# Side-chain changes in an antibody Fv against a DUF3788 family protein

The target was a DUF3788 family protein from Eubacteriales: MSTDACQNVESAEENEVLRAWKLHMEQVKNQPENLNAELLWQVLCELQKIPFYTVKGIQFTYSIRGYEMFVDRKEKSITQATVLLSAQRVLEKQNQGIAITGPKKIGTFGASYLYPIFRQIGLISVE

The starting Fv, numbered sequentially along each chain: VH: QVQLVQSGAEVKKPGASVKVSCKASGYTFTDVDYNWVRQAPGQGLEWMGDINPKNGATQYDKKFQGRVTMTRDTSISTAYMELSRLRSDDTAVYYCARMQGNLILGDDFDVWGQGTTVTVSS VL: DIQMTQSPSFLSASVGDRVTITCRASQGVRFNLAWYQQKPEKAPKRLIYAADSLDSGVPSRFSGSGSGTEFTLTISSLQPEDFATYYCQQSFSRPFTFGQGTKLEIK

Modelled complex:
């Protein structure tokens, strides 16, 4: 039986995951090595099918099946490993004072889609 | 010092148009979305619409659709709201506010302009 | 459109009192709820974002709670400078609607 931690999240449980994420972002900004990969993946599961926009304004959504992210505008999925590497890289660069001004600063497969997602969940700081 | 500075008060006749400016400073203008909110005397706050400064895309509350136009000029870090065919019940203070576009974490209007009073009277 | 309804619309309390203002959304807004304080002739000032996160520089006597459709703002020990009108606002779905406001008067 395929286990997909992304299914059947109740409103109250959804809120707890997102609240935990808010607190985690405050902590991890100064300690990027402490990024909680499991929590990040749970957050991404909560945001399936929600519209996001590329830097050029192109709308997309994604879904998660197993350990892969499927963007509705791409044929090839983005693996969990790539998503986690991208998140870690963003946090490390920002902790070093390097602004993440666009997908090229992430530099991984699928960065054009990960960038707006990471903006929306607070991994990439606006200021 | 992050701030939004709006243009000065306006007095208009019914049927005229008004264009209010909102100049950003202390941050990169295109990093956030700009929202316009008005408040009639003694009344509450009413969202009018927003603009994405990167591409100029706008969304308006249906109440103002057809009368409001929101624009921006990125070269001078300024957002604009124009309201046409003014009537006396458009008398209000008009605010611009920025939003970091982080809707998932509940990001909302963290910085507001000082407000622009628009008076519409015959 | 998501309607935001505050309760009460008007509240009179004494310095030192604990006050609670509630805000109800006509549809779920998750935690996308902010509280603003507005003093006469001033722009609104954000107090709380994301339902329960205190904005920088806001005194710890202010707190927010709730999710989904029911939210509260609490002032644990009312101070004279807290005389103001308070608004909730959802940022889950456009139009980003405000509650009608709660005017807090100090006895």
């Amino acid at each position: 039986m395929s286990t997909d931690a992304c299914q059947n999240v109740e409103s109250a449980e959804e809120n707890e995951v997102l609240r935990a994420w808010k607190l985690h972002m405050e902590q991890v900004k100064n300690q990027p090595e402490n990024l909680n990969a499991e929590l990040l993946w749970q957050v991404l599961c909560e945001l399936q099918k929600i519209p996001f926009y590329t830097v050029k304004g192109i709308q997309f959504t994604y879904s998660i099946r197993g350990y892969e992210m499927f963007v509705d505008r791409k044929e090839k999925s983005i693996t969990q490993a790539t998503v986690l590497l991208s998140a870690q890289r963003v946090l490390e660069k920002q902790n070093q004072g390097i602004a993440i001004t666009g997908p090229k600063k992430i530099g991984t497969f699928g960065a054009s889609y990960l960038y707006p997602i990471f903006r929306q969940i607070g991994l990439i700081s606006v200021e | 010092q992050v701030q939004l500075v709006q243009s000065g008060a306006e007095v208009k006749k019914p049927g005229a148009s008004v264009k209010v400016s909102c100049k950003a400073s202390g941050y990169t203008f295109t990093d956030v979305d700009y929202n316009w909110v008005r408040q009639a005397p003694g009344q509450g706050l009413e969202w009018m619409g927003d603009i994405n400064p990167k591409n100029g895309a706008t969304q308006y509350d249906k109440k103002f659709q057809g009368r409001v136009t929101m624009t921006r000029d990125t070269s001078i870090s300024t957002a604009y709201m124009e309201l046409s065919r003014l009537r006396s019940d458009d008398t209000a203070v008009y605010y611009c506010a920025r939003m970091q576009g982080n809707l998932i974490l509940g990001d909302d209007f963290d910085v507001w302009g000082q407000g622009t009073t628009v008076t519409v009277s015959s | 459109d998501i309607q935001m309804t505050q309760s009460p619309s008007f509240l009179s309390a004494s310095v030192g009192d604990r006050v609670t203002i509630t805000c109800r959304a006509s549809q779920g807004v998750r935690f996308n709820l902010a509280w603003y304080q507005q003093k006469p002739e001033k722009a609104p000032k954000r107090l709380i974002y994301a339902a329960d996160s205190l904005d920088s520089g806001v005194p710890s006597r202010f707190s927010g709670s709730g999710s989904g459709t029911e939210f509260t703002l609490t002032i644990s020990s009312l101070q004279p400078e807290d005389f103001a009108t308070y608004y909730c606002q959802q940022s889950f779905s456009r139009p980003f609607t405000f509650g009608q406001g709660t005017k807090l008067e100090i006895k």

All structures and binding effects here were model predictions, and experiments might show otherwise.

## CDR-H1 and the base of CDR-H3

In round 1, the heavy-chain mutation H:D31Q was predicted to help binding greatly. The starting Fv could not be placed reliably on the target. In the variant, H:Q31 of CDR-H1 hydrogen-bonded to the backbone of target I100, rested against T101 and V126, and bonded to R119 through its own backbone. Glutamine is longer than aspartate and can donate hydrogen bonds, which probably suited these target loops. This variant became the template, the best design so far and the base for further mutations.

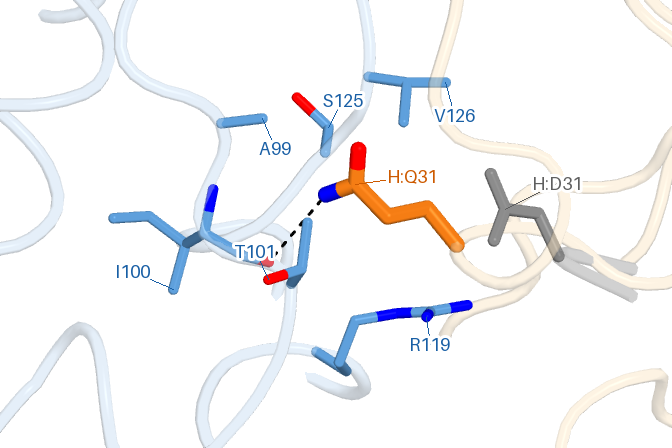
H:D31Q near target I100, T101, R119 and V126, with the old side chain gray, the new one orange and the target blue. These views use one predicted model apiece and draw its polar contacts as dashes; the text follows the consensus of the predictions, so the two can differ.

Round 2 introduced H:R98V, and modelled engagement of the target waned sharply. H:R98, at the base of CDR-H3, had only grazed target V126 and E127, yet the valine variant had no dependable binding mode. Such faint contacts did not explain the loss; the arginine may have supported the loop's shape.

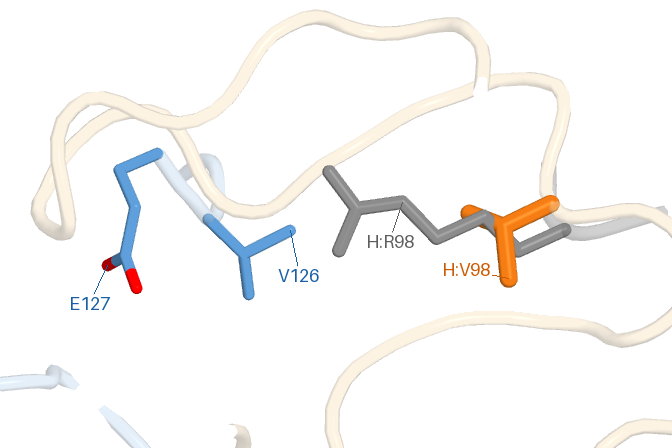
H:R98V, laid onto the template's pose, near target V126 and E127.

Versus the template, the H:Q31N variant of round 3 was predicted to be a far weaker binder. It had no reliable placement. Asparagine kept the amide but was a methylene shorter, like the original aspartate, suggesting that removing the charge was not enough and that reach toward target I100 mattered.

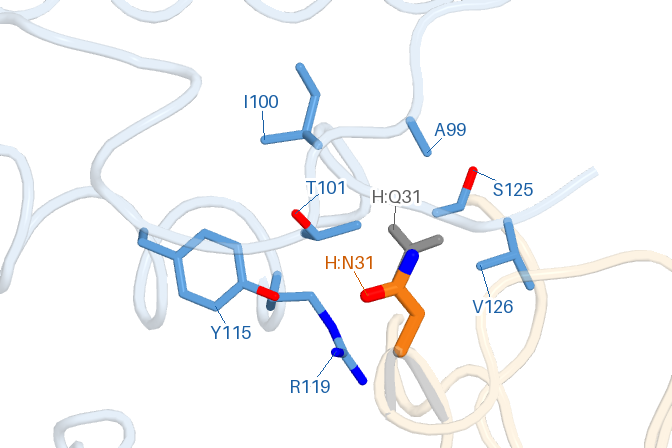
H:Q31N, laid onto the template's pose, near target I100, T101 and V126.

With H:Y27L engineered into CDR-H1 in round 4, the Fv was expected to be a looser partner. The tyrosine had made no consistent target contact, and the leucine merely brushed target E127. H:I104 gained a backbone hydrogen bond with target Q120, but H:T28, H:K54 and H:Q100 lost their packing against target T101, Y115 and S125, respectively. The aromatic ring may have braced the binding loops from within.

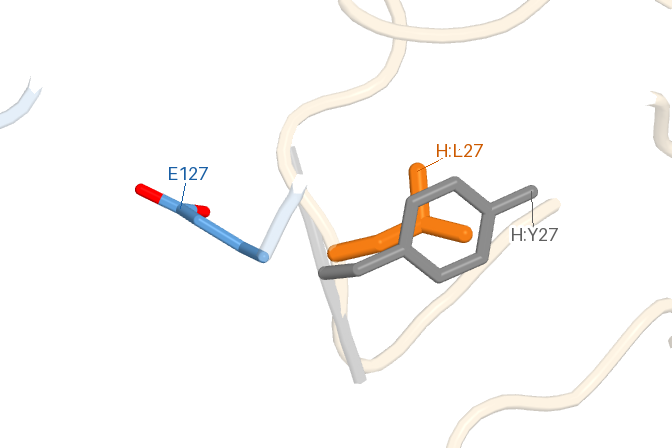
H:Y27L near target E127, with the template laid onto the variant's pose.

## CDR-L1 and CDR-H1

In round 5, the light-chain mutation L:F31H was computed to hinder binding severely. The CDR-L1 phenylalanine had lain against L18 and R19 on a target helix, and with histidine no convincing complex emerged. A smaller, more polar ring was probably a poor cover for the leucine and the aliphatic stem of the arginine.

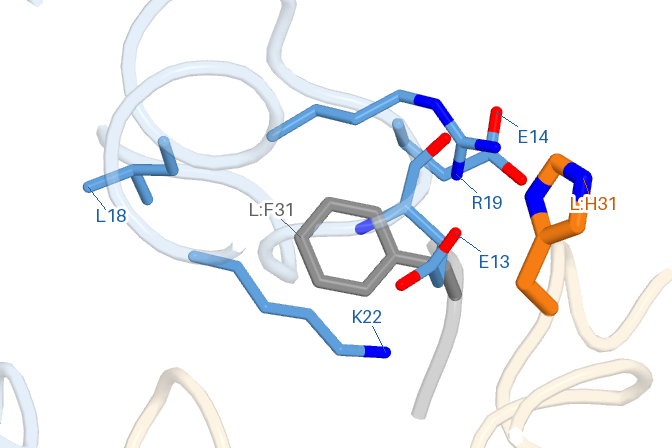
L:F31H near target L18, R19 and K22.

Round 6 combined H:T28S/H:Q31Y, and predicted engagement fell steeply. Both original residues had touched target T101, and the variant's position on the target was uncertain. Serine removed a methyl group, while tyrosine put a bulky ring in place of the amide that had bonded to target I100. Either could have been responsible.

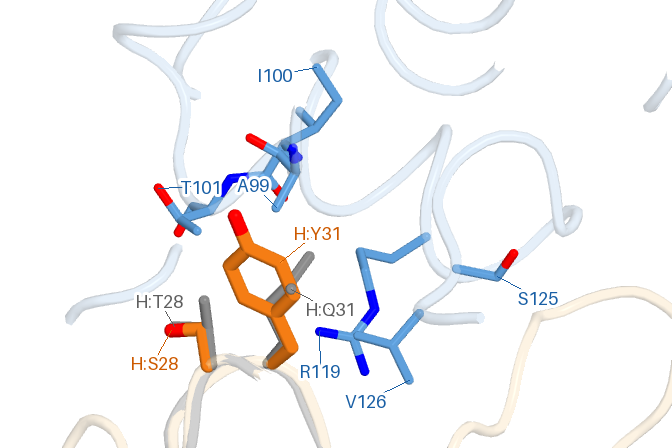
H:T28S/H:Q31Y, laid onto the template's pose, near target I100, T101 and V126.

The H:Q31D/H:L103K variant of round 7 was modelled as much weaker in binding than the template. It lacked a well-defined orientation. The return to aspartate could have accounted for this alone, given round 1. The effect of lysine at H:103, where the CDR-H3 backbone had bonded to target Q120, therefore remained unknown. The template still carried only H:D31Q.

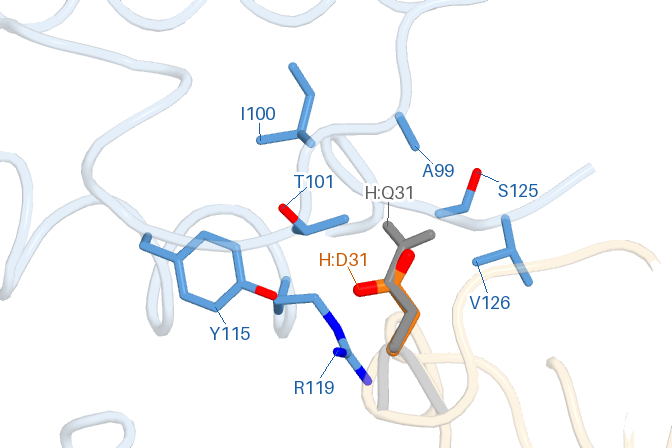
H:Q31D, laid onto the template's pose, near target I100, T101 and R119.

## CDR-H3 and the surrounding polar contacts

With H:I104A in round 8, the Fv became a tighter predicted partner. The isoleucine had leaned on target L18, whereas the alanine sat against Q120 and I121 and formed a backbone-to-backbone hydrogen bond with Q120. Nearby, H:N102 shifted its packing from target Q120 to G122 and gained hydrogen bonds to the backbones of R119 and I124. H:Q31 gave up its backbone bond to target R119, and H:Q100 its contact with S125. The smaller side chain probably let the loop settle closer to the end of this helix. H:I104A joined the template.

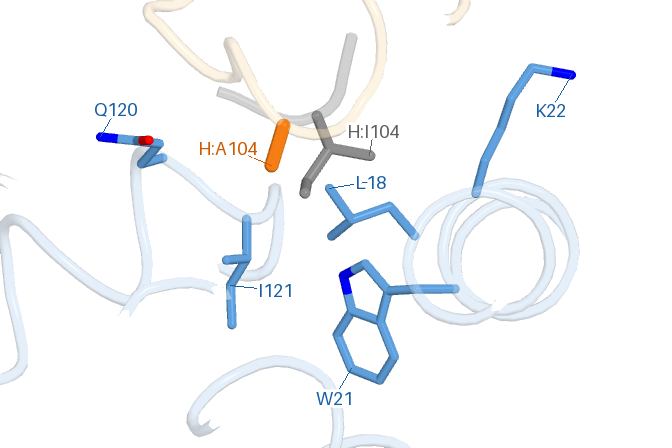
H:I104A near target L18, Q120 and I121.

In round 9, H:D33N/H:L105I was predicted to hinder binding badly. H:D33 of CDR-H1 had formed a salt bridge with target R119, and H:L105 had nestled among target W21, K22, M25, I121 and G122. The variant could not be positioned with confidence. Asparagine removed the charge, and isoleucine moved a branch nearer the backbone, perhaps spoiling the fit in that largely nonpolar patch. Their effects could not be separated.

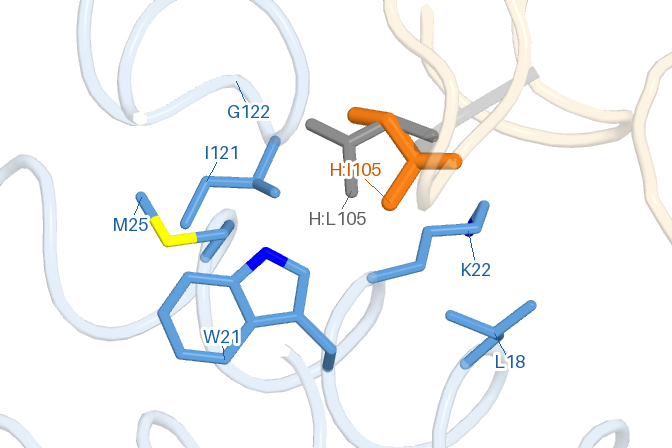
H:L105I near target W21, K22, M25 and I121.

Round 10 tried H:D33V/L:S53F, and computed engagement dropped sharply. No dependable complex was obtained. Valine could not pair with target R119, and phenylalanine lacked the hydroxyl of L:S53 in CDR-L2, which had hydrogen-bonded to target K22 and E26. Losing H:D33 was common to this round and the previous one, which suggested that its charge mattered but did not isolate it.

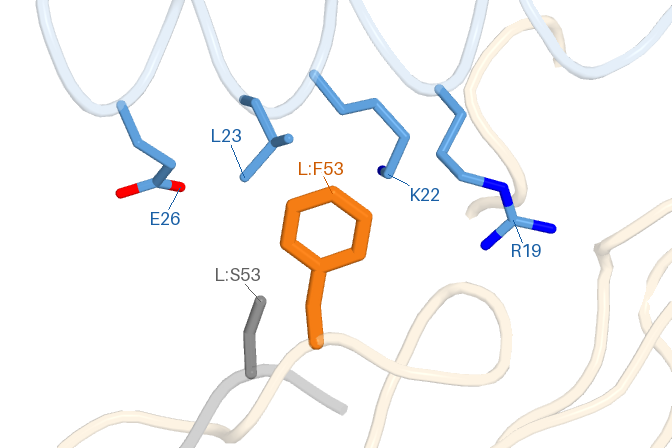
L:S53F near target R19, K22, L23 and E26.

Against the template, the H:Q100W variant of round 11 was expected to be by far the weaker binder. The glutamine had packed against target V126 and bonded to its backbone, while its own backbone bonded to R119. Tryptophan left the binding mode unresolved, perhaps because its rigid rings could not imitate a slim, flexible amide.

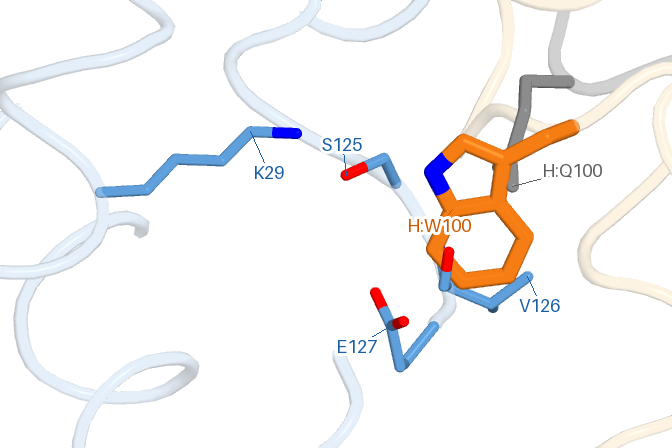
H:Q100W, laid onto the template's pose, near target S125, V126 and E127.

With H:Q100M/L:G28N in round 12, the Fv was modelled as a much looser partner. Again its placement was uncertain. Methionine was close to glutamine in size but could not donate a side-chain hydrogen bond to target V126, consistent with a need for the amide. However, L:G28, although without lasting target contact, may have mattered to the shape of CDR-L1.

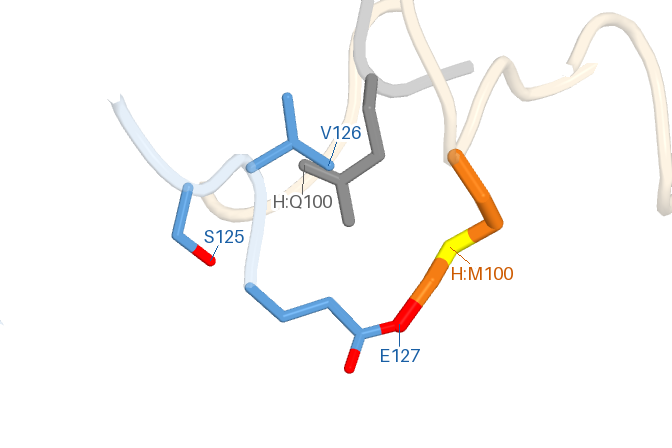
H:Q100M near target S125, V126 and E127.

In round 13, H:L103V was predicted to hinder binding. Valine kept the backbone hydrogen bond with target Q120 and even added packing against it, while L:R30 lost touch with target L18. These small changes did not clearly explain the decline. The template remained H:D31Q/H:I104A.

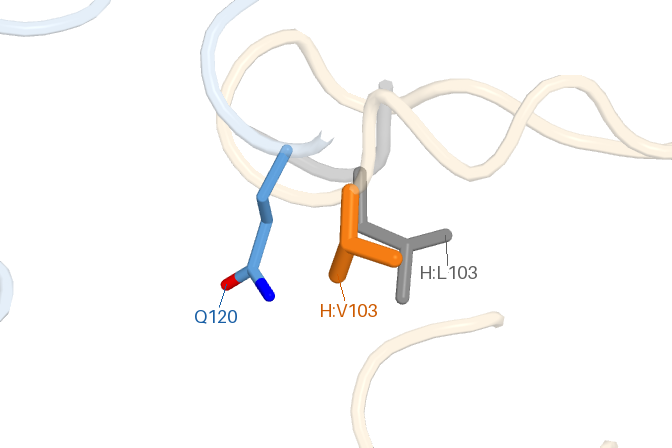
H:L103V beside target Q120.

## CDR-H2 and the middle of CDR-H3

Round 14 introduced H:K54S/H:A57N, and predicted engagement intensified. The lysine had touched target V55 and Y115 and bonded to the backbone of T101; serine kept only the V55 contact. H:N57 skimmed target G57, where alanine had made no regular contact. Elsewhere, H:N55 gained packing against target G57, framework residue L:S67 gained a hydrogen bond to target E14, and L:R30 lost its contact with target L18. The Fv may have settled a little differently, though neither CDR-H2 mutation could be credited alone. Both entered the template.

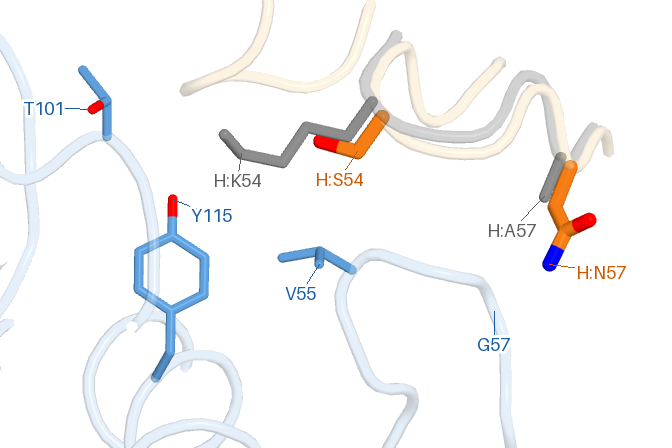
H:K54S/H:A57N near target V55, G57, T101 and Y115.

Versus that template, the H:N55Q/H:N102K variant of round 15 was computed to be the weaker binder. H:Q55 lay against target V55 and K56 instead of K56 and G57. H:K102 touched target G122 and S125 but lacked the asparagine's hydrogen bonds to the R119 and I124 backbones. Although H:A104 gained contact with target L47, H:L103 lost its backbone bond with Q120, H:L105 left G122, and H:S54 left V55. A disrupted CDR-H3 hydrogen-bond network was a plausible cause, but neither mutation was tested alone, and neither was kept.

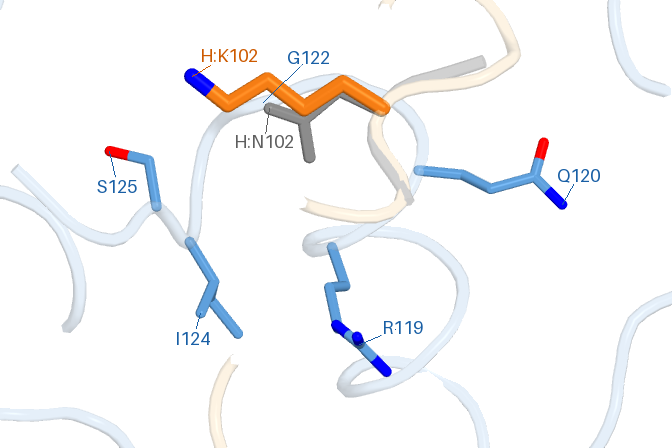
H:N102K near target R119, G122, I124 and S125.

## The interface as a whole

The best design was H:D31Q/H:K54S/H:A57N/H:I104A, from round 14. It was predicted to bind far better than the starting Fv, and its interface was modelled with moderate confidence.

Its sequence was: VH: QVQLVQSGAEVKKPGASVKVSCKASGYTFTQVDYNWVRQAPGQGLEWMGDINPSNGNTQYDKKFQGRVTMTRDTSISTAYMELSRLRSDDTAVYYCARMQGNLALGDDFDVWGQGTTVTVSS VL: DIQMTQSPSFLSASVGDRVTITCRASQGVRFNLAWYQQKPEKAPKRLIYAADSLDSGVPSRFSGSGSGTEFTLTISSLQPEDFATYYCQQSFSRPFTFGQGTKLEIK

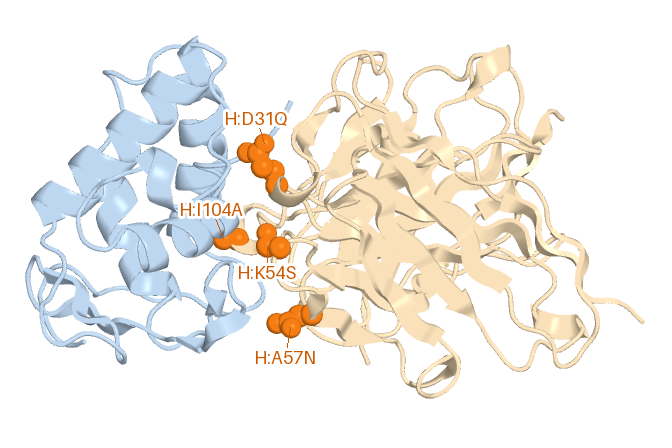
The whole final complex, with the target pale blue, the Fv pale orange and the side chains that differ from the start as orange spheres.

The predictions favored a binder that hydrogen-bonded to the target's exposed backbone. That meant glutamine at H:31 for target I100, glutamine at H:100 for V126, and a small alanine at H:104 against Q120 and I121. They also favored phenylalanine at L:31 over target L18 and R19, and leucine rather than valine at H:103.

On the less certain evidence of paired mutations, they favored asparagine at H:102 for the target's R119 and I124 backbones, aspartate at H:33 opposite R119, leucine at H:105 in the patch around W21 and I121, and serine at L:53 for K22 and E26. Serine at H:54 together with asparagine at H:57 suited the target's V55–G57 stretch.

The predictions argued against shortening H:Q31, replacing the H:Q100 amide with a hydrophobic group, or putting a bulky isoleucine at H:104. They also favored leaving H:Y27 and H:R98 in place, even though those residues made little or no contact with the target.